The surface covered by this nanobody is made mostly of loops, bordered by a bit of helix and a short piece of strand. It mixes leucines and a phenylalanine with polar side chains and accessible backbone. The target is a YbaK/aminoacyl-tRNA synthetase-associated domain-containing protein from Motiliproteus. Nothing here is measured at the bench: every structure and outcome comes from computation.

Target sequence: MAMPIPMSEFLSNQHVDYHILKHKPTAVAAEAAQAASIPLAELARSSIVEATNFPGQLLMVLLPASHLLDFDKLKRLTDESFREVAPAQLKEIFQDVAPCGVPGLGQPFNLDMVVDQRLFQVPRVYLEDGDNTELVKLNQQQFAQLLGGLLSGDISRLPPCPTRTPIRWSTQLT

Starting nanobody: QVQLVESGGGLVQVGGSLRLSCVVSGSVSNLQSMGWYRQAPGKRREMVADISGNGRAAYAGSVKGRFTISRDNAKKTSYLQMNNVKPEDTGVYYCRLLGSGIYWGQGTQVTVSS

The two are predicted to dock like this:
């Protein structure tokens, strides 16, 4: 499979010299990061959300795959309450992508975006393009060229820690 | 640096029409959604209409079919065409911009009289 035409046209028109990182087919962001041998913090994950009080107001939220979307933080940044769009609606938004694939850029698909500030704090960012076998690799300068002018802020949180305690950490509590 | 200026408010009779304008000035890249909100005396500010950067419009149920939002990206302007106005449309109308931040205008009064 190949990058969706709207995505490839957008990147070409922006004159971004990006690289493609191929990997075996995957279904979720964590598997893609493992298959591509990249840190989760450098993989951007898209969430499509809709304003709860205003149907039809869509937003693509871009955050590190190492984090979960925090809807209270998103509300504080945007002054709107949101919920995730159902998977069935994703087909209507992204007709040229793989099943359950969500591209990492909203502009080619006419979606407004909000970006988690942590993605500007890593040396490089990998984006999904909706093809579950490849990632678009961007350095921070290229990422800022594409997304630096959009609203960004702290909109995510780390997942809860596992319930198991690492054996070695107890030596600091003696 | 970024300013939003509403205009076009005023007195309008029930069933009449009014067109509001919001002009964005200042250095703003990547304009995204522009919206219109309103606030009646003693009530919370509510969203009336929103138009995305690519022109996808959404409306509150109370105004659907009567109001139309549009934008002119070359002029950095959004418009709210208010038709068949009702007394409950009375309030201060504010424009809102999603850009590098969230920006609000000062508001323009709309008063619907019988």
């Amino acid at each position: 499979m190949a990058m969706p035409i709207p995505m490839s046209e957008f990147l070409s028109n922006q004159h971004v010299d990006y690289h493609i990182l191929k990997h075996k087919p995957t279904a979720v962001a964590a598997e893609a990061a493992q298959a591509a041998s990249i840190p989760l913090a450098e993989l951007a994950r898209s969430s499509i959300v809709e304003a709860t009080n205003f149907p039809g107001q869509l937003l693509m939220v871009l955050l590190p795959a190492s984090h979960l979307l925090d809807f209270d933080k998103l509300k504080r940044l945007t002054d709107e309450s949101f919920r995730e769009v159902a998977p069935a609606q994703l087909k209507e938004i992204f007709q040229d992508v793989a099943p359950c694939g969500v591209p990492g850029l909203g502009q080619p698909f006419n979606l407004d975006m909000v970006v988690d500030q942590r993605l500007f704090q890593v040396p490089r960012v990998y984006l999904e393009d909706g093809d579950n076998t490849e990632l678009v690799k961007l350095n921070q300068q290229q990422f800022a060229q594409l997304l630096g002018g959009l609203l960004s802020g702290d909109i995510s949180r780390l997942p809860p820690c596992p319930t198991r305690t690492p054996i070695r950490w107890s030596t600091q509590l003696t | 640096q970024v300013q939003l200026v509403e205009s076009g408010g005023g007195l309008v009779q029930v069933g009449g029409s009014l067109r509001l304008s919001c002009v964005v000035s200042g250095s703003v890249s990547n304009l995204q959604s522009m919206g219109w909100y309103r606030q009646a005396p003693g009530k919370r500010r509510e969203m009336v209409a929103d138009i995305s950067g690519n022109g996808r419009a959404a409306y509150a149920g109370s105004v659907k079919g009567r109001f139309t939002i549009s934008r002119d990206n070359a002029k950095k302007t959004s418009y709210l065409q208010m038709n068949n106005v009702k007394p409950e449309d009375t309030g201060v109308y504010y424009c809102r911009l999603l850009g590098s931040g969230i920006y609000w205008g000062q508001g323009t009064q709309v008063t619907v009289s019988s």

Numbering runs sequentially along each chain, with no antibody scheme. The binder's CDR1 lies against the target's D112, M113, G149 and L150. CDR2 and framework M47 cover the target's F54 to Q57 loop, with CDR2 also reaching N110, while CDR3 meets the target's T78 and L151. Each candidate mutates the working design, the best so far, and is compared with it.

The first candidate makes S100M, G101W and I102N in CDR3. Binder S100 grazes target G149 to L151, G101 grazes L151, and I102 rests against T78 and L151. Computed binding goes down sharply, and the model cannot place the binder reliably. Losing a nonpolar contact or crowding the loop with tryptophan could be responsible, but the mutations cannot be separated.

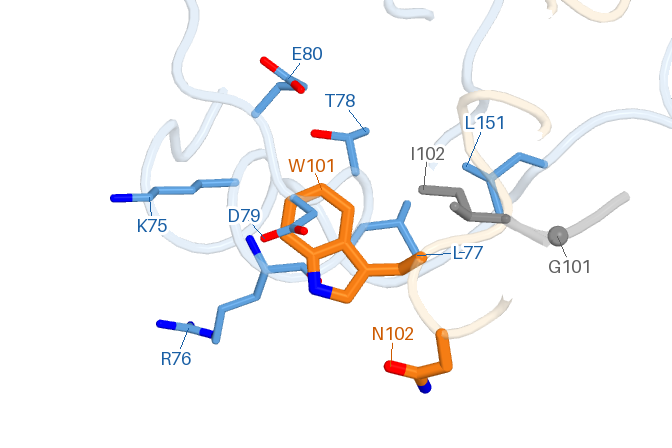
G101W and I102N are overlaid on the earlier pose near target T78 and L151, with old side chains gray, new ones orange and target residues blue. In every panel, a dashed line is a polar contact in that particular model; some don't hold up in repeat predictions, and the text doesn't count them.

Next comes N54G alone, in CDR2, where the asparagine leans on target N110. The mutation is predicted to strengthen binding and enters the working design. Glycine only brushes N110, so less contact gives the better result. Perhaps the loop benefits from the backbone angles that glycine allows.

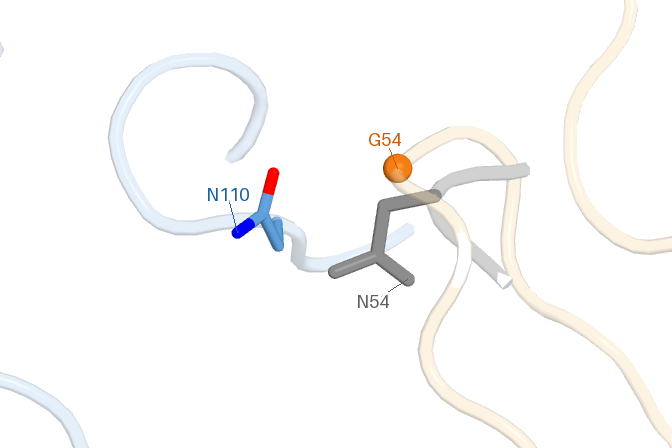
N54G is shown beside target N110.

The third candidate combines N30I, L31M, G53S and G54N. Binder N30 lies against target G149 and L150, L31 has no lasting contact, the G53 backbone hydrogen-bonds to D112, and G54 skims N110. This version is predicted to bind worse. I30 keeps the same neighbors, M31 remains uninvolved and N54 leans on N110 again, but S53 loses the bond to D112 and binder M47 loses contact with Q57. Undoing N54G probably contributes, and removing the other glycine may too.

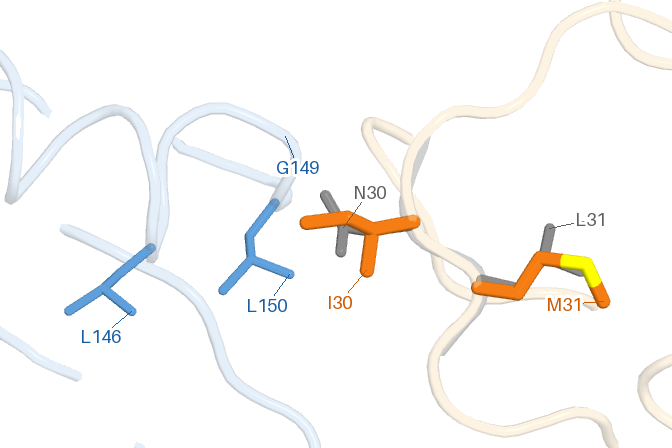
N30I and L31M are shown with target L146, G149 and L150.

Candidate four brings N30G, S52T, G99A and S100D. Binder N30 sits against target G149 and L150, S52 lightly touches N110 and D112, G99 shares a backbone hydrogen bond with L151, and S100 grazes G149 to L151. Computed binding goes up, and all four are carried forward. T52 now hydrogen-bonds to N110, as does the G54 backbone. Binder S33 adds a side-chain bond to D112 and L98 settles against it, although G53 loses its bond there. A99 keeps the link to L151, while G30 and D100 make only faint contact. Better hydrogen bonding around N110 and D112 is a plausible cause, with no single mutation earning the credit.

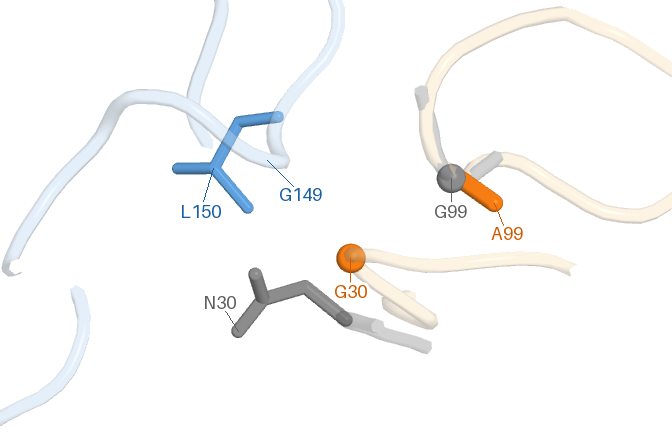
G99A and N30G are shown near target G149 and L150.

Now consider S29D, G53P, R96A and A99W. Binder S29 and G53 just reach target G149 and N110, respectively; R96 hydrogen-bonds to the T78 backbone, and A99 to the L151 backbone. Together they are predicted to weaken binding greatly, leaving no dependable pose. Tryptophan may not fit where the backbones meet, proline may distort CDR2, and alanine cannot replace arginine's hydrogen bond.

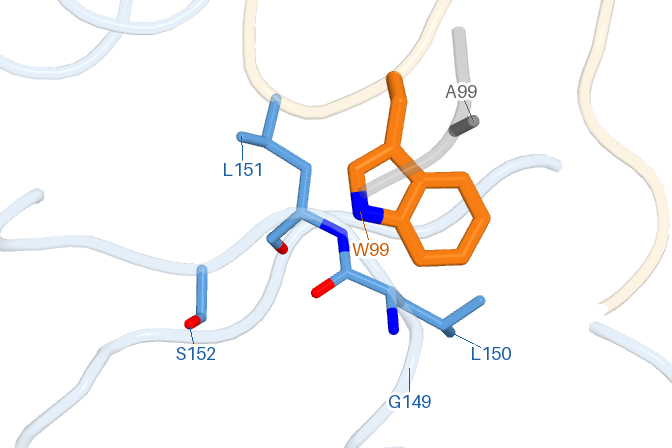
A99W is overlaid on the earlier pose beside target G149 to S152.

The sixth candidate carries Q32H, G55L and D100I. Binder Q32 fits against target D112 and L150 and hydrogen-bonds to the M113 backbone, whereas G55 only skims N110 and D100 skims G149 to L151. Computed binding falls steeply, with no trustworthy placement of the binder. Q32H is a natural suspect, since a rigid ring may not reproduce the reach of glutamine's amide, but it is not tested alone.

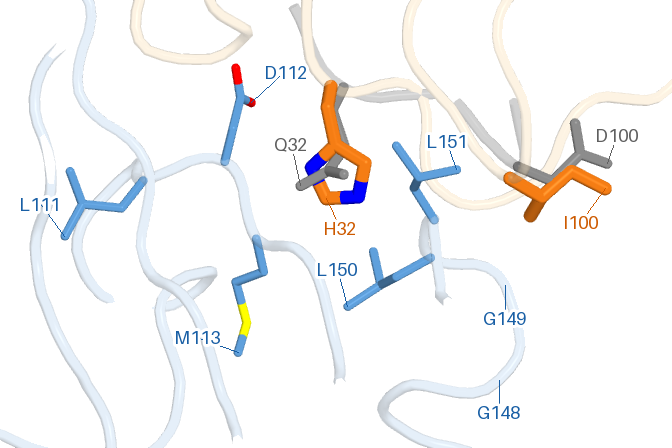
Q32H and D100I are shown with target L111 to M113 and G148 to L151.

S33R, G55R, A99T and G101P make up the seventh. Binder S33 bonds to target D112 through both backbone and side chain, and A99 bonds to the L151 backbone; G55 and G101 are marginal neighbors of N110 and L151, respectively. The candidate is predicted to bind far worse. R33 forms salt bridges with E80 and D112 and a hydrogen bond to the L58 backbone. However, T52 and G54 lose their bonds to N110, T99 loses the bond to L151, and R55 and P101 make no stable contact. Attractive charge pairs apparently fail to make up for what is disturbed.

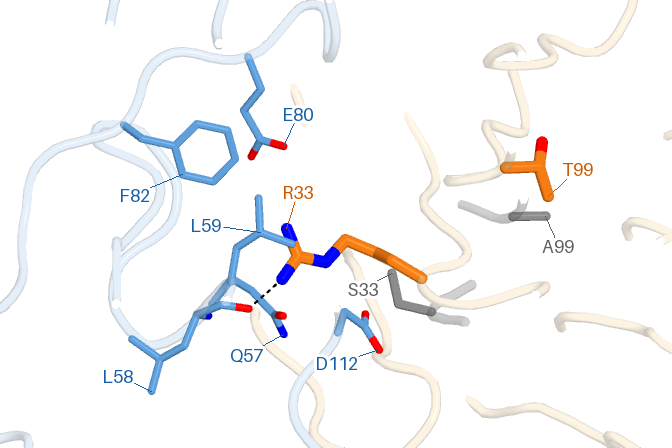
S33R and A99T are shown, with target L58, E80 and D112 among the residues drawn.

Candidate eight introduces G53R, A58N and G101R. Binder A58 rests on target F54 and G56, while G53 brushes N110 and G101 brushes L151. This set is predicted to strengthen binding and joins the working design. N58 stays against G56 and hydrogen-bonds to the P55 backbone, and both arginines remain peripheral. Binder D50 gains a bond to Q57 and no longer sits close to the like-charged D112, D100 gains a backbone bond to G149, and R56 gives up one to the F109 backbone. The gain may be spread over these adjustments.

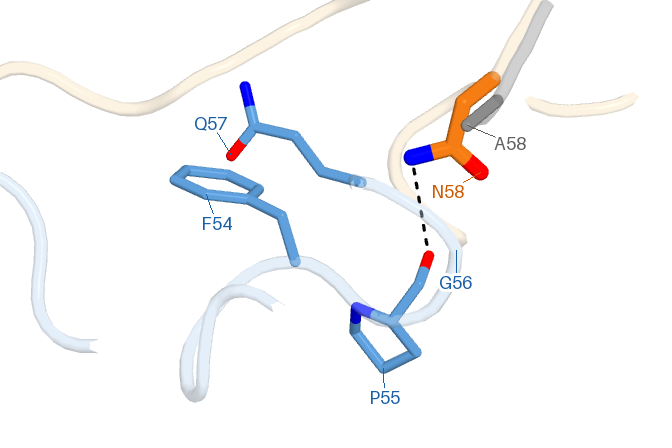
A58N is shown against target F54, P55, G56 and Q57.

N58E then replaces the asparagine that bonds to target P55 and touches G56. Computed binding is essentially unchanged, so N58 stays. Glutamate keeps the G56 contact but loses the P55 bond, while binder D50 loses its bond to Q57 and approaches D112 again. These details therefore seem to matter little, which cautions against using them to explain the previous gain.

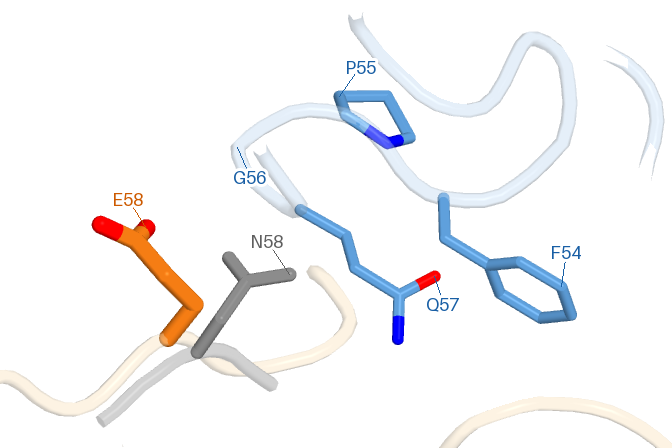
N58E is shown against the target loop from F54 to Q57.

The tenth candidate is S33N, at the serine whose backbone and side chain both bond to target D112. It is predicted to weaken binding. Asparagine keeps both kinds of bond, and the only loss is the distant backbone link from binder D100 to G149. The contacts offer no clear explanation, though the smaller serine may simply fit better.

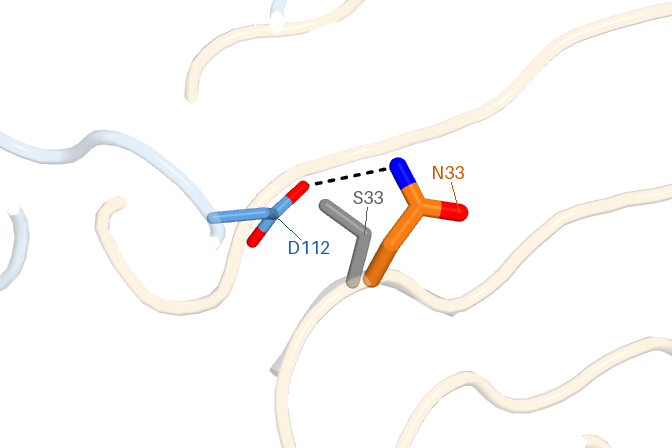
S33N is shown beside target D112.

With R101M, the mutation falls on a CDR3 residue that scarcely reaches target L151. Computed binding holds about level, and R101 is retained. Methionine is equally peripheral, suggesting that positive charge is unnecessary here. Binder D50 again loses its bond to Q57 without evident cost.

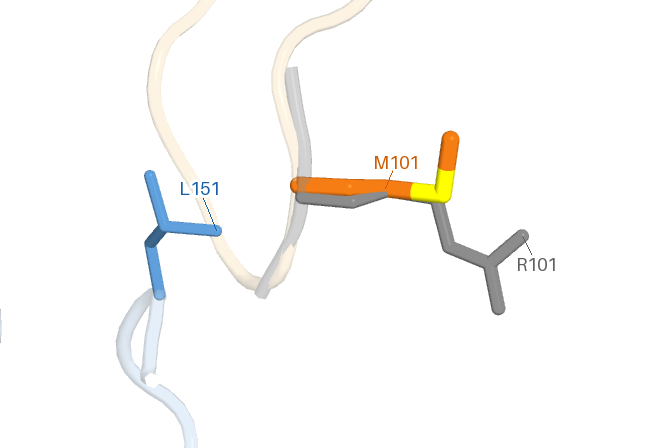
R101M is shown near target L151.

Candidate twelve makes G30N, R53N, G54N and A99G. Binder G30 grazes target G149 and L150, R53 grazes N110, and the backbones of G54 and A99 bond to N110 and L151, respectively. Computed binding goes down a long way. N30 gains closer contact and a bond to the G149 backbone, and G99 keeps its bond. N53 has no lasting contact, N54 bonds to the Q107 backbone in place of N110, and the D50 and D100 bonds to Q57 and G149 disappear. A rearranged CDR2 could be the main cost.

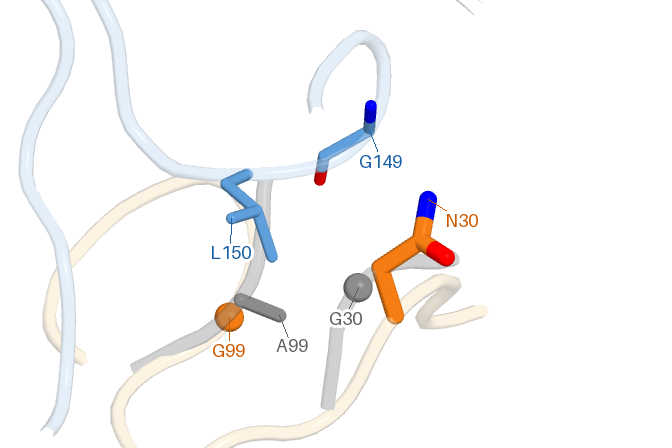
A99G and G30N are shown near target G149 and L150.

D100E lengthens a binder residue whose backbone bonds to that of target G149. The prediction shows no real change in binding, and D100 remains. E100 loses the bond and only skims G149 to L151. That bond thus appears dispensable, and is an unlikely explanation for the S33N result.

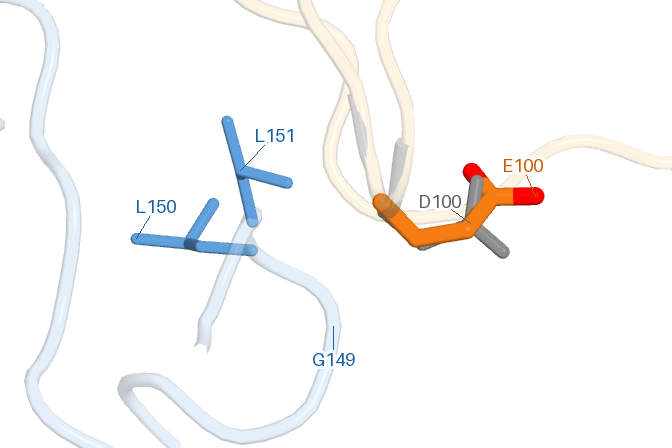
D100E is shown beside target G149, L150 and L151.

The fourteenth candidate combines S29V, Q32V and R96Q. Binder S29 lightly touches target G149, and R96 now only grazes Q57 and T78, while Q32 lies against D112 and L150 and bonds to the M113 backbone. It is predicted to bind much worse, and no reliable complex emerges. Valine cannot make glutamine's side-chain hydrogen bond, making Q32V a likely contributor, although the other mutations may share the blame.

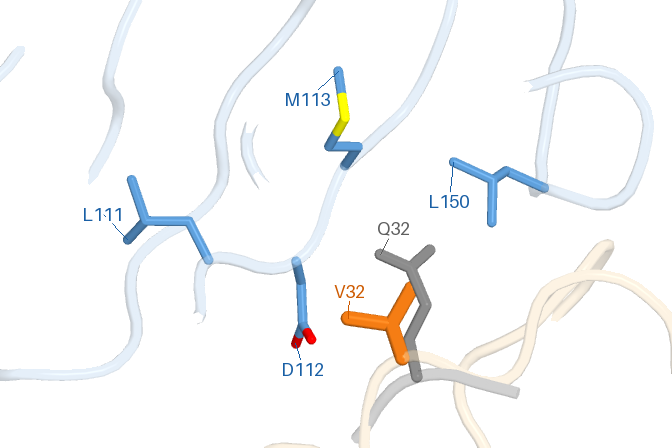
Q32V is overlaid on the earlier pose among target L111, D112, M113 and L150.

G54N, A99G and D100R alter binder residues whose backbones bond to target N110, L151 and G149, respectively. Computed binding goes down. N54 and G99 preserve their bonds, N54 adds contact with N110, and R100 lies against G149 without the backbone bond. The contacts explain little, but the result agrees with the earlier preference for glycine at 54.

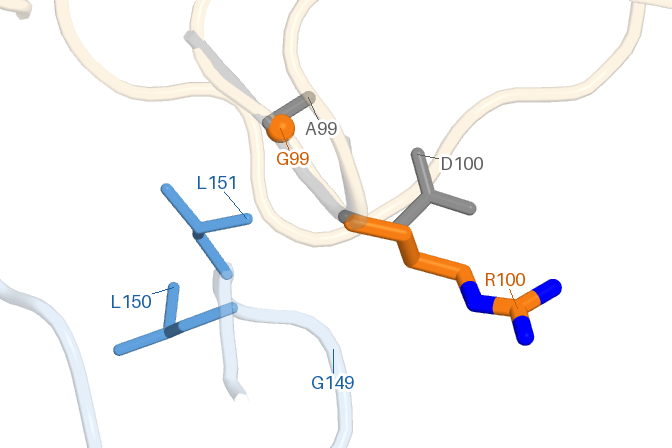
D100R and A99G are shown with target G149, L150 and L151.

The best design overall is candidate eight, which carries N30G, S52T, G53R, N54G, A58N, G99A, S100D and G101R. It is predicted to bind far better than the starting nanobody, with a confidently modelled interface.

Final sequence: QVQLVESGGGLVQVGGSLRLSCVVSGSVSGLQSMGWYRQAPGKRREMVADITRGGRANYAGSVKGRFTISRDNAKKTSYLQMNNVKPEDTGVYYCRLLADRIYWGQGTQVTVSS

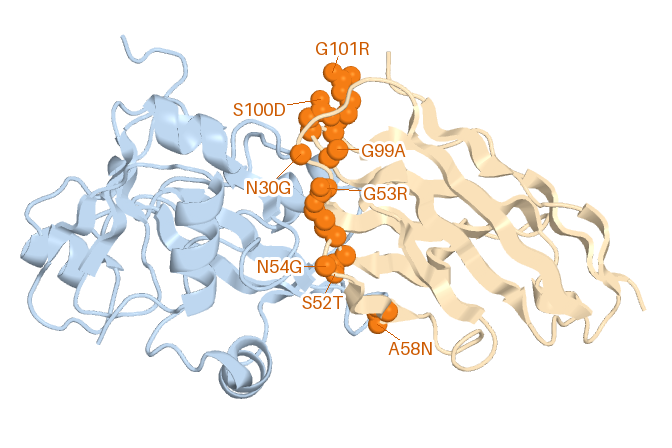
The whole final complex is shown with the target pale blue, the binder pale orange and the side chains that differ from the start as orange spheres.

For this target, the predictions favor compact residues that hydrogen-bond around its N110 and D112: serine at binder position 33, threonine at 52 and glycine at 54, with the first and last supported by single mutations. They also favor keeping Q32 reaching the target's M113 backbone and a small residue such as alanine at 99 against the L151 backbone, although these positions change only alongside others. Nonpolar contact comes from binder M47 on the target's F54 and Q57, L98 on L151, and I102 on T78 and L151, while binder R56 bonds to the N110 backbone.

There is more freedom at binder position 58 (asparagine or glutamate), 100 (aspartate or glutamate) and 101 (arginine or methionine). The predictions argue against larger side chains at 33 and asparagine at 54, and more tentatively against bulk at 99 or replacing Q32, R96 or I102. Extra contacts alone are a poor guide, since even a candidate with new salt bridges can have much weaker computed binding.